# Reading a Basic, Aromatic Patch: Designing a Binder for a DUF192 Protein

The target is a DUF192 domain-containing protein from an unclassified chlamydial lineage.

Target sequence: MYRSIFFLAFSFAFATQIQVGNEILTVEIAKTHETRAEGLMGREYLADGHGMLFIYEKEQRLVFWMKNTLIPLSIAFFDANKTCINVLDMELPIGKTLIRYRSTAPALYALEVPLGWFEKHGIDRGTKFTFLDQTNPIE

The site poses a mixed chemical problem. Much of it is positively charged: R36, K58, R61, K67, R100 and R102 all lie in or around it. Among these charges sit W65, a broad aromatic surface, and H33, on a helix beside the acidic E34. A binder must answer the charges without neglecting the flatter, greasier ground between them.

The starting binder is a 93-residue helical miniprotein.

Starting binder sequence: DELQKEMEDEVEDLQESLEDIMDYLFNSEEDEEQLKYRKKVRKFIEKEIKDYEKLIKKYSKSDSEESKKMLELSKDLRNIYKDYYYMIKLPEL

In silico complex, binder last:
Amino acid sequence: MYRSIFFLAFSFAFATQIQVGNEILTVEIAKTHETRAEGLMGREYLADGHGMLFIYEKEQRLVFWMKNTLIPLSIAFFDANKTCINVLDMELPIGKTLIRYRSTAPALYALEVPLGWFEKHGIDRGTKFTFLDQTNPIE
Amino acid sequence: DELQKEMEDEVEDLQESLEDIMDYLFNSEEDEEQLKYRKKVRKFIEKEIKDYEKLIKKYSKSDSEESKKMLELSKDLRNIYKDYYYMIKLPEL
């Protein structure tokens, strides 16, 4: 017995471009409880210049884990002014030890990218990101 | 502002409690006992979400400064519970 599930077509992550410091990233948006919980779990590849931007309803202390995550990542936390609070490298977990990766102050955003991308491009505390205007006709 | 500090403490206390639950679930073996605990935690979280949604509805009806603060707290706590609800998945069939 099969089911046609119209709602599955609306499960696609939103993608957009952001500028972080002097770099442009293409990011998937995770802004619902479901998409934030899933994150990049199960992904076997994340291209250079790509990432996931997590968006919360209100500034809060954020904690991330690498449960079920197959690729090493770096994470940056941003406050409501889109200013970077701190950056952490998140290595693949070894065994069952689960490391907590935290924002050091209340954050509204978190950005995950391939491991080392922030260091490579000089992105650290104080760096700002912005959403880029999209000029394509989306109709 | 004493109320504001208490509200911030309550949010922080909830977050810490849920983080401890996640540590247990992620670091323990996925046996029958852990599944039973996971189900119990998810059921508890569902009840908390429903209870806070009732409080959100209640406090949305008043313009008092206290009701506005309790609305804010209720939303914060409900949203934290919802994030953890989706992170605490039951085993798939």

Two of its helices face the target. Helix 1 lies near V63, W65, K67 and the arginines R100 and R102; helix 3 covers H33, R36 and K58. All the structures and binding effects described here were computed by a structure prediction model; none was measured in a laboratory.

## Round 1: K82L/D83I/Y86E

These three mutations sat on helix 3 of the binder. K82 packed against the target's H33, D83 hydrogen-bonded to H33 and formed a salt bridge with R36, and Y86 lay against H33 and E34. With K82L/D83I/Y86E made, binding to the target was likely to be far poorer, so the starting design stood. The model found no placement it trusted, so the new contacts are unknown. One plausible reason is that the set removed the charge facing R36 and put an acid near E34, though the three effects cannot be separated.

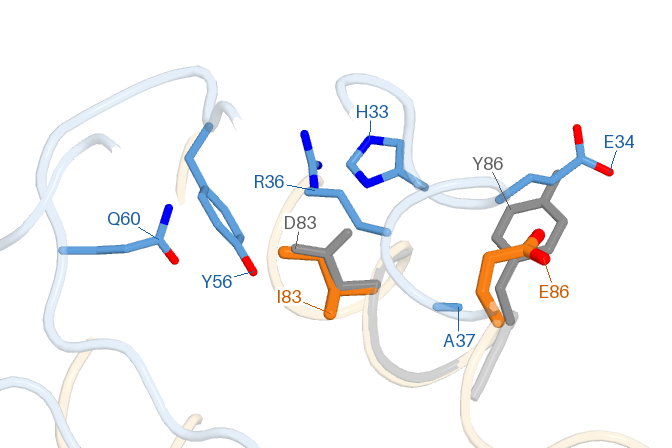
D83I and Y86E, with the variant laid onto the earlier design's pose, near target residues H33, E34, R36 and Y56; old side chains are gray, new ones orange and target residues blue. In every panel, a dashed line is a polar contact in that particular model; the text goes by what most predictions agree on, which may be fewer bonds.

## Round 2: S28N/K82E/D83S

S28, in the loop after helix 1, made a hydrogen bond through its backbone to the target's K96. K82 and D83 had the helix 3 roles just described. The predicted affinity of the S28N/K82E/D83S variant, set against the best design so far, came out far behind, and the design was not carried forward. Again the model could not settle on a pose. Serine carries no charge to offer R36, which may have contributed, but the trio hides each mutation's share.

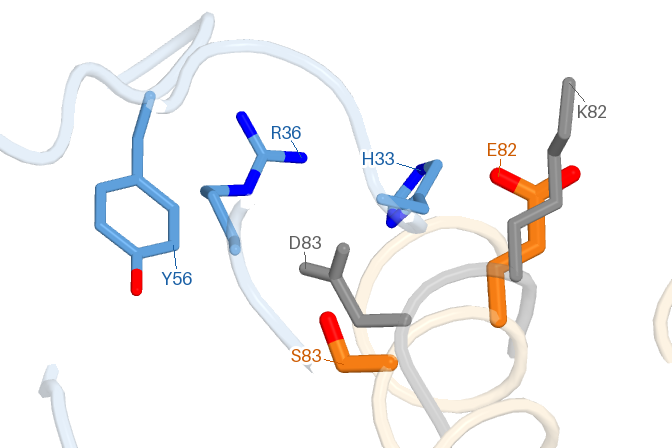
D83S and K82E near target residues H33, R36 and Y56.

## Round 3: K69R

K69 is on helix 3 but had no lasting contact with the target. K69R kept the positive charge and changed the shape of the group carrying it. Model output for K69R: binding to the target about the same, so the best design so far was kept. R69 made no steady contact either, although the binder's E29 gained a salt bridge with the target's K96. A like-for-like swap away from the interface would be expected to matter little.

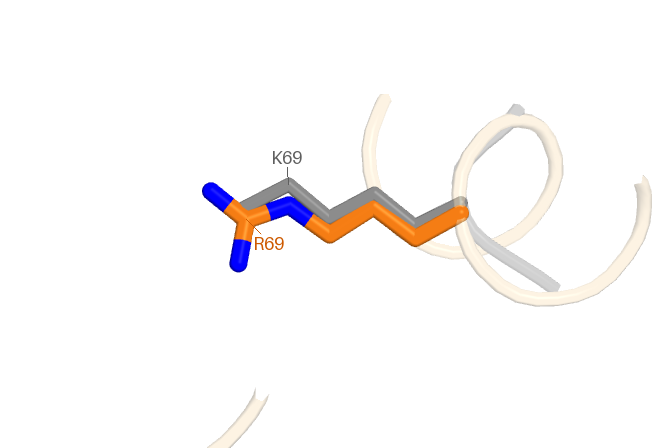
K69R on helix 3, with no target residue close enough to be drawn.

## Round 4: D23R

D23, on helix 1, formed a salt bridge with the target's R100. D23R, made alone, reversed its charge. With D23R taken on, the binder's engagement with the target was predicted to be severely impaired, and the earlier design stayed in place. No reliable complex was returned. The likely reason is simple: an arginine here would repel R100 where an aspartate had attracted it.

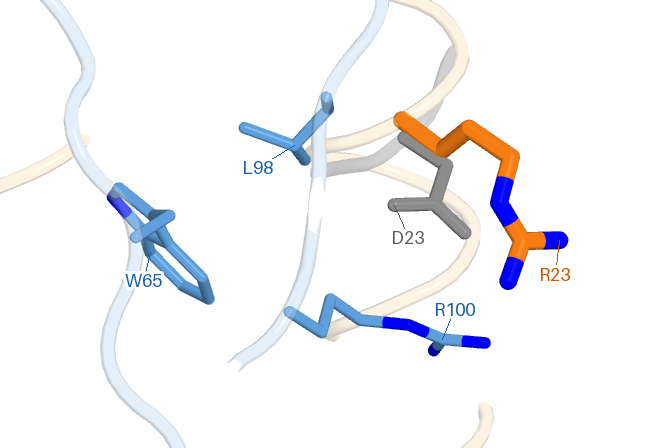
D23R near target residues W65, L98 and R100.

## Round 5: Q15D/F26S/Y86K

Q15, on helix 1, came only marginally close to the target's R61. F26, further along that helix, packed on W65, K67 and L98, while Y86 on helix 3 covered H33 and E34. Tagged Q15D/F26S/Y86K, the binder was predicted to bind the target far less readily, and it was set aside. The pose was too uncertain to read. Two aromatic side chains vanished at once, which probably cost packing area, but this round cannot say which loss mattered more.

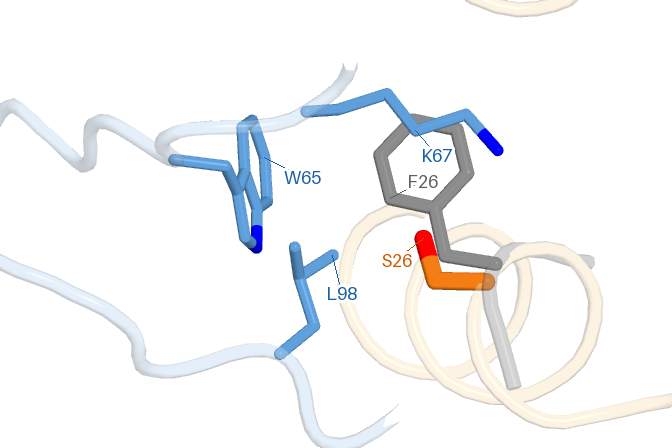
F26S, with the variant laid onto the earlier design's pose, near target residues W65, K67 and L98.

## Round 6: Q15N

Here position 15 changed alone. Q15N kept the amide but shortened the side chain that had hovered near the target's R61. With Q15N made, binding to the target was likely to be comparable, so the best design so far did not change. N15 had no steady contact. Since Q15 had contributed so little, there was probably little to lose.

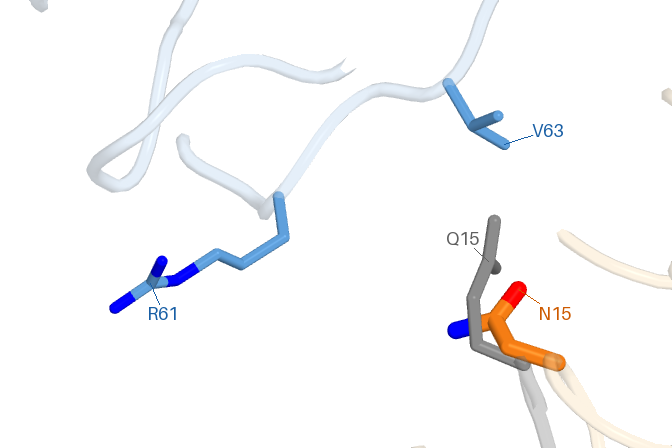
Q15N near target residues R61 and V63.

## Round 7: D23E/F26Q/K82Q

D23E preserved the charge facing R100 on a longer side chain. F26Q replaced the aromatic ring over W65, K67 and L98 with a polar amide, and K82Q removed the charge from a residue packed on H33. The predicted affinity of the D23E/F26Q/K82Q variant, set against the best design so far, came out far behind, and it was dropped. No trustworthy pose emerged. Losing the ring at 26 may have hurt, but the combination does not isolate it.

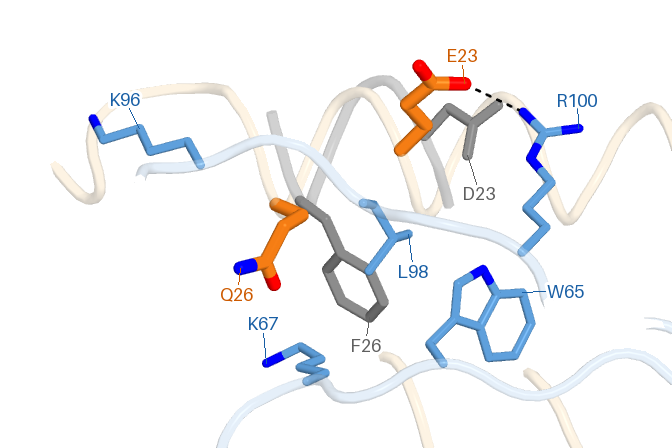
F26Q and D23E near target residues W65, K67, K96, L98 and R100.

## Round 8: D20K/S28N/D83R

D20, on helix 1, formed a salt bridge with the target's R100, and D83 on helix 3 paired with R36. D20K and D83R reversed both charges, while S28N altered the loop residue whose backbone met K96. Model output for D20K/S28N/D83R: badly impaired binding to the target, leaving the earlier design in place. The complex could not be placed with confidence. Like charges now facing two target arginines offer a reasonable explanation, without showing which one counted more.

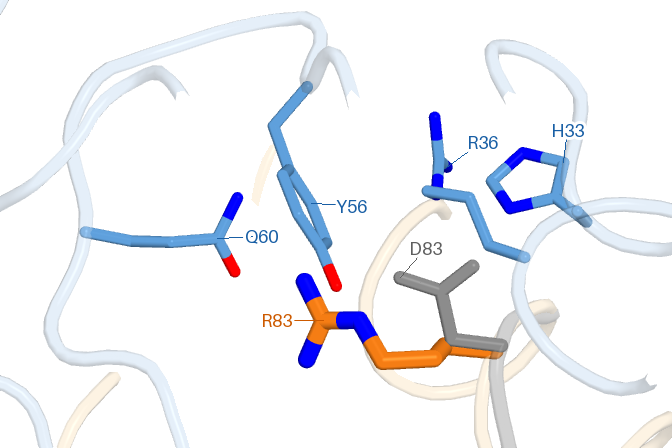
D83R, with the variant laid onto the earlier design's pose, near target residues H33, R36, Y56 and Q60.

## Round 9: F26E

F26 now changed alone. F26E exchanged the ring that packed on W65, K67 and L98 for an acid that could attract K67. With F26E taken on, the binder's engagement with the target was predicted to be impaired, so F26 was retained. E26 did form a salt bridge with K67 and still packed on K67 and L98, but it lost W65. The new charge pair apparently did not make up for the missing aromatic contact.

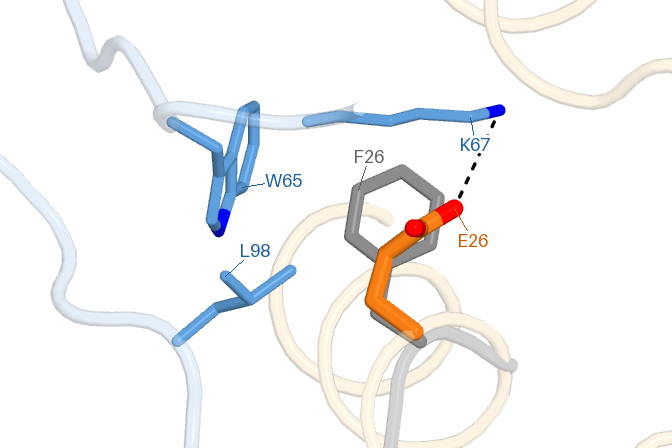
F26E near target residues W65, K67 and L98.

## Round 10: N27F/I80L/Y84M

N27, at the end of helix 1, used its side chain to hydrogen-bond to the backbone of the target's L98. On helix 3, I80 only grazed Q60, and Y84 packed on W65. Tagged N27F/I80L/Y84M, the binder was predicted to bind the target far less readily, and it went no further. F27 packed on K96 instead, L80 changed little, and M84 touched nothing steadily. E19 also lost V63, and D20 its salt bridge with R100. Losing polar and aromatic contacts together may explain the drop, but the mutations cannot be ranked.

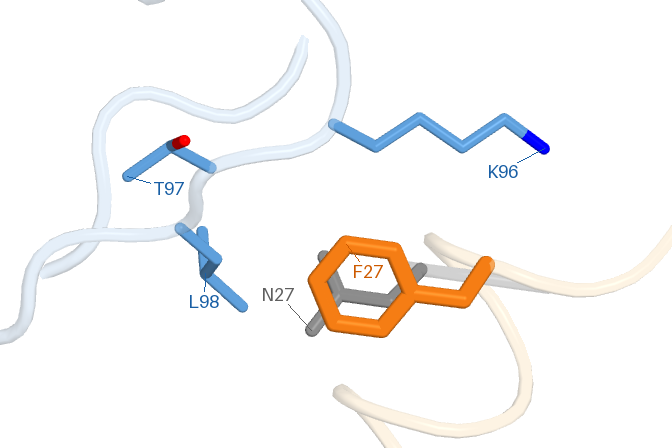
N27F near target residues K96, T97 and L98.

## Round 11: Q15R

Position 15 returned, again alone. Q15R swapped a neutral side chain with little contact for a longer, charged one. With Q15R made, binding to the target was likely to be better, and this became the best design so far. R15 packed on and hydrogen-bonded to the target's Q60, and D23 gained a hydrogen bond to W65. The extra length probably let position 15 reach a polar partner that glutamine had missed.

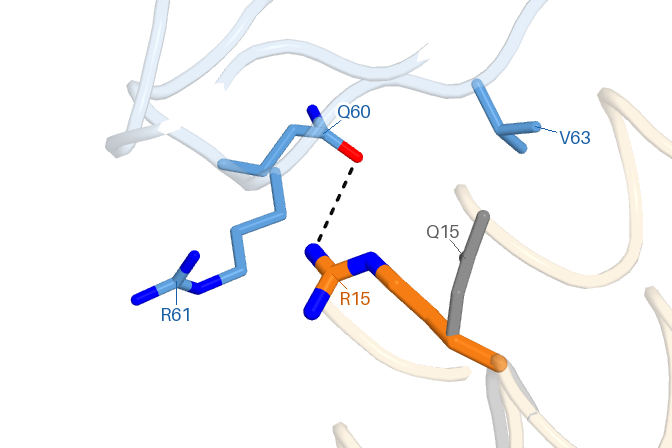
Q15R near target residues Q60, R61 and V63.

## Round 12: E12Q/E19K/F26E

All three residues lie on helix 1. E12 sat at the edge of contact with R61. E19 packed on V63 and W65 and formed salt bridges with R100 and R102, and F26 still held its aromatic position. The predicted affinity of the E12Q/E19K/F26E variant, set against the best design so far, came out far behind, so the Q15R design remained. No dependable pose was found. E19K would place a positive charge near two arginines, a likely problem, though F26E had already looked unfavorable alone.

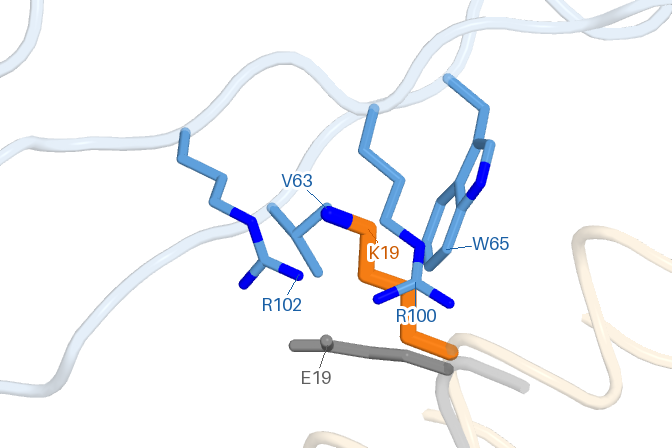
E19K, with the variant laid onto the earlier design's pose, near target residues V63, W65, R100 and R102.

## Round 13: E19Y/Y86F/K89E

E19Y exchanged the acid facing R100 and R102 for an aromatic. Y86F removed only a hydroxyl from the ring over H33 and E34, and K89E reversed a charge that lay marginally near M41. Model output for E19Y/Y86F/K89E: binding to the target about the same, so it did not displace the best design so far. Y19 packed on V63, W65 and R100, F86 kept its predecessor's contacts, and nearby E16 formed salt bridges with both arginines. That may have offset D23's lost salt bridge with R100 and R15's lost packing on Q60.

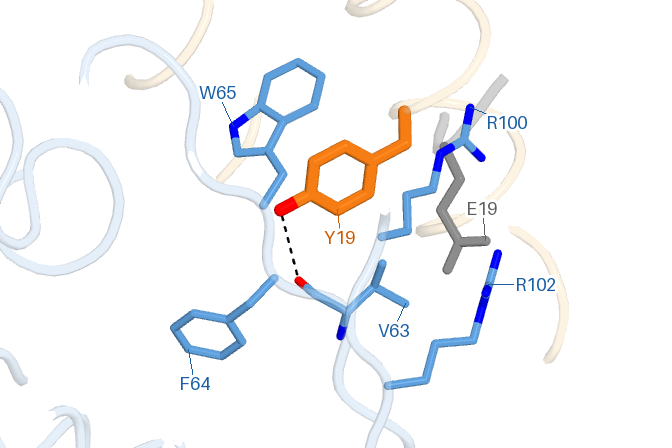
E19Y near target residues V63, F64, W65, R100 and R102.

## Round 14: R15I/D76N/M87L

R15I removed the side chain that had reached Q60. On helix 3, D76N neutralized a salt bridge partner of K58, and M87L reshaped a residue packed on A37 and W65. With R15I/D76N/M87L taken on, the binder's engagement with the target was predicted to be impaired, and R15 stayed. I15 only skimmed the surface, N76 still packed on K58 without the charge pair, and L87 lost W65. Each loss could have contributed; none can be singled out.

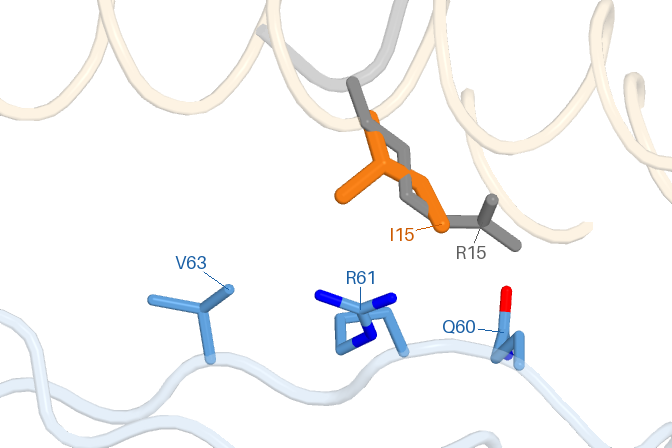
R15I near target residues Q60, R61 and V63.

## Round 15: D20L

D20L, made alone, replaced the acid paired with the target's R100 with a greasy side chain. Tagged D20L, the binder was predicted to bind the target far less readily, and D20 was kept. L20 found no steady contact, E19 lost its packing on V63 and W65, and D23 lost its hydrogen bond to W65. Leucine cannot pair with an arginine, which probably explains at least part of the decline.

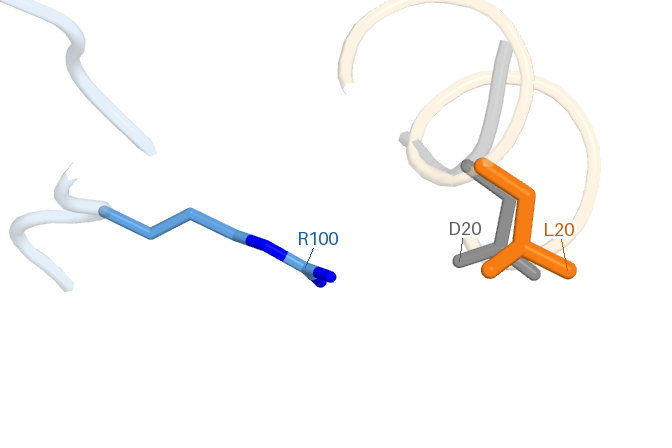
D20L near target residue R100.

## Round 16: M7A/R38M/P91M

M7 on helix 1, R38 on helix 2 and P91 near the end of helix 3 had no steady contact with the target. With M7A/R38M/P91M made, binding to the target was likely to be far better, and the variant became the best design so far. None of the new residues touched the target steadily. D23 gained packing on R100, while D83 lost its packing on H33 and moved away from E57, a like charge. These small shifts do not clearly explain so large a gain, and the three mutations were never separated.

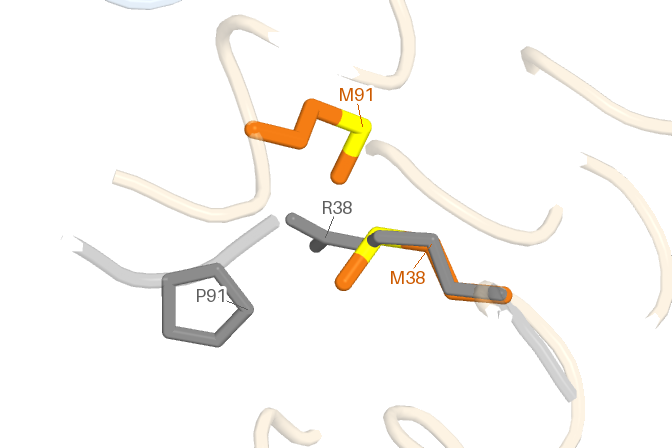
P91M and R38M, with the old binder laid onto the new pose and no target residue close enough to be drawn.

## Round 17: F26D

F26 packed on W65 and K67 in the current best design. F26D, made alone, put a short acid there. The predicted affinity of the F26D variant, set against the best design so far, came out far behind, so F26 remained. D26 packed only on L98, D20 lost its salt bridge with R100, and D23 its hydrogen bond to W65. A small, charged side chain is probably a poor replacement for an aromatic ring beside a tryptophan.

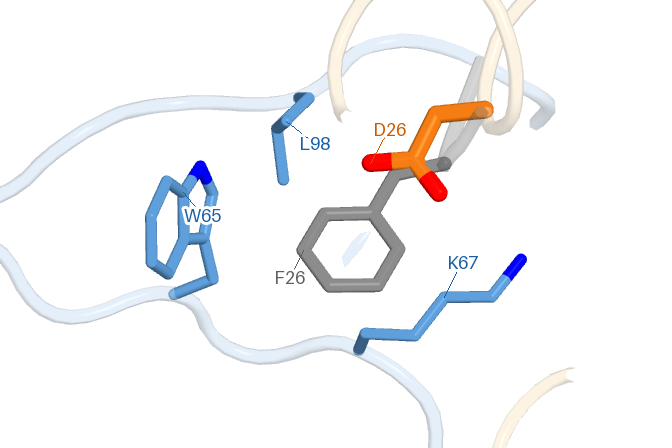
F26D near target residues W65, K67 and L98.

## The best design overall

The round 16 design finished as the overall best, carrying Q15R, M7A, R38M and P91M. It was predicted to bind far better than the starting binder.

Final binder sequence: DELQKEAEDEVEDLRESLEDIMDYLFNSEEDEEQLKYMKKVRKFIEKEIKDYEKLIKKYSKSDSEESKKMLELSKDLRNIYKDYYYMIKLMEL

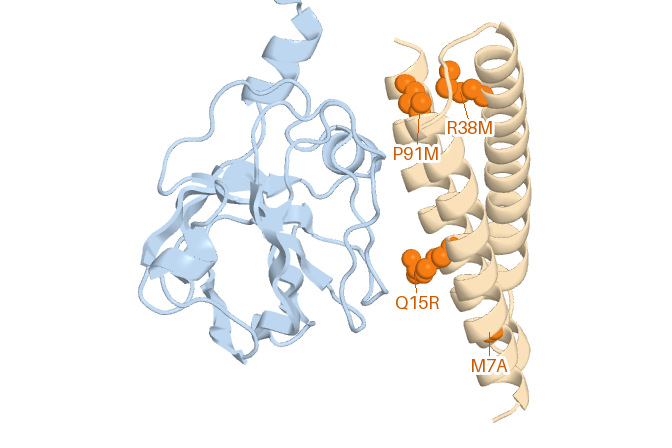
The whole final complex, with the target in pale blue, the binder in pale orange and the side chains that differ from the start as orange spheres.

## What this target wants from a binder

On helix 1, the predictions favor acids at 20 and 23, facing the target's R100. D20L and D23R were each strongly unfavorable alone. D23E appeared only in a losing combination, so the tolerance for glutamate there is unknown. Position 19 looks more flexible: tyrosine was accepted in a set where E16 took up the arginines, while lysine appeared only in a poor combination.

Position 26 favors an aromatic side chain against W65. Both acids tested there alone were predicted to weaken binding, even when glutamate gained a salt bridge with K67. Position 15 favors a long side chain able to reach Q60: arginine helped, while asparagine made little difference.

On helix 3, the final model keeps D83 paired with R36, E72 and D76 with K58, and an aromatic at 86 over H33 and E34. Phenylalanine seemed acceptable at 86. Every replacement of D83 came in a losing set, so its importance is suspected rather than isolated.

What to avoid, then, is positive charge facing R100, and trading the ring at 26 for an acid. Residues away from the interface deserve attention too, since a large predicted gain came from three of them, for reasons the contacts leave open.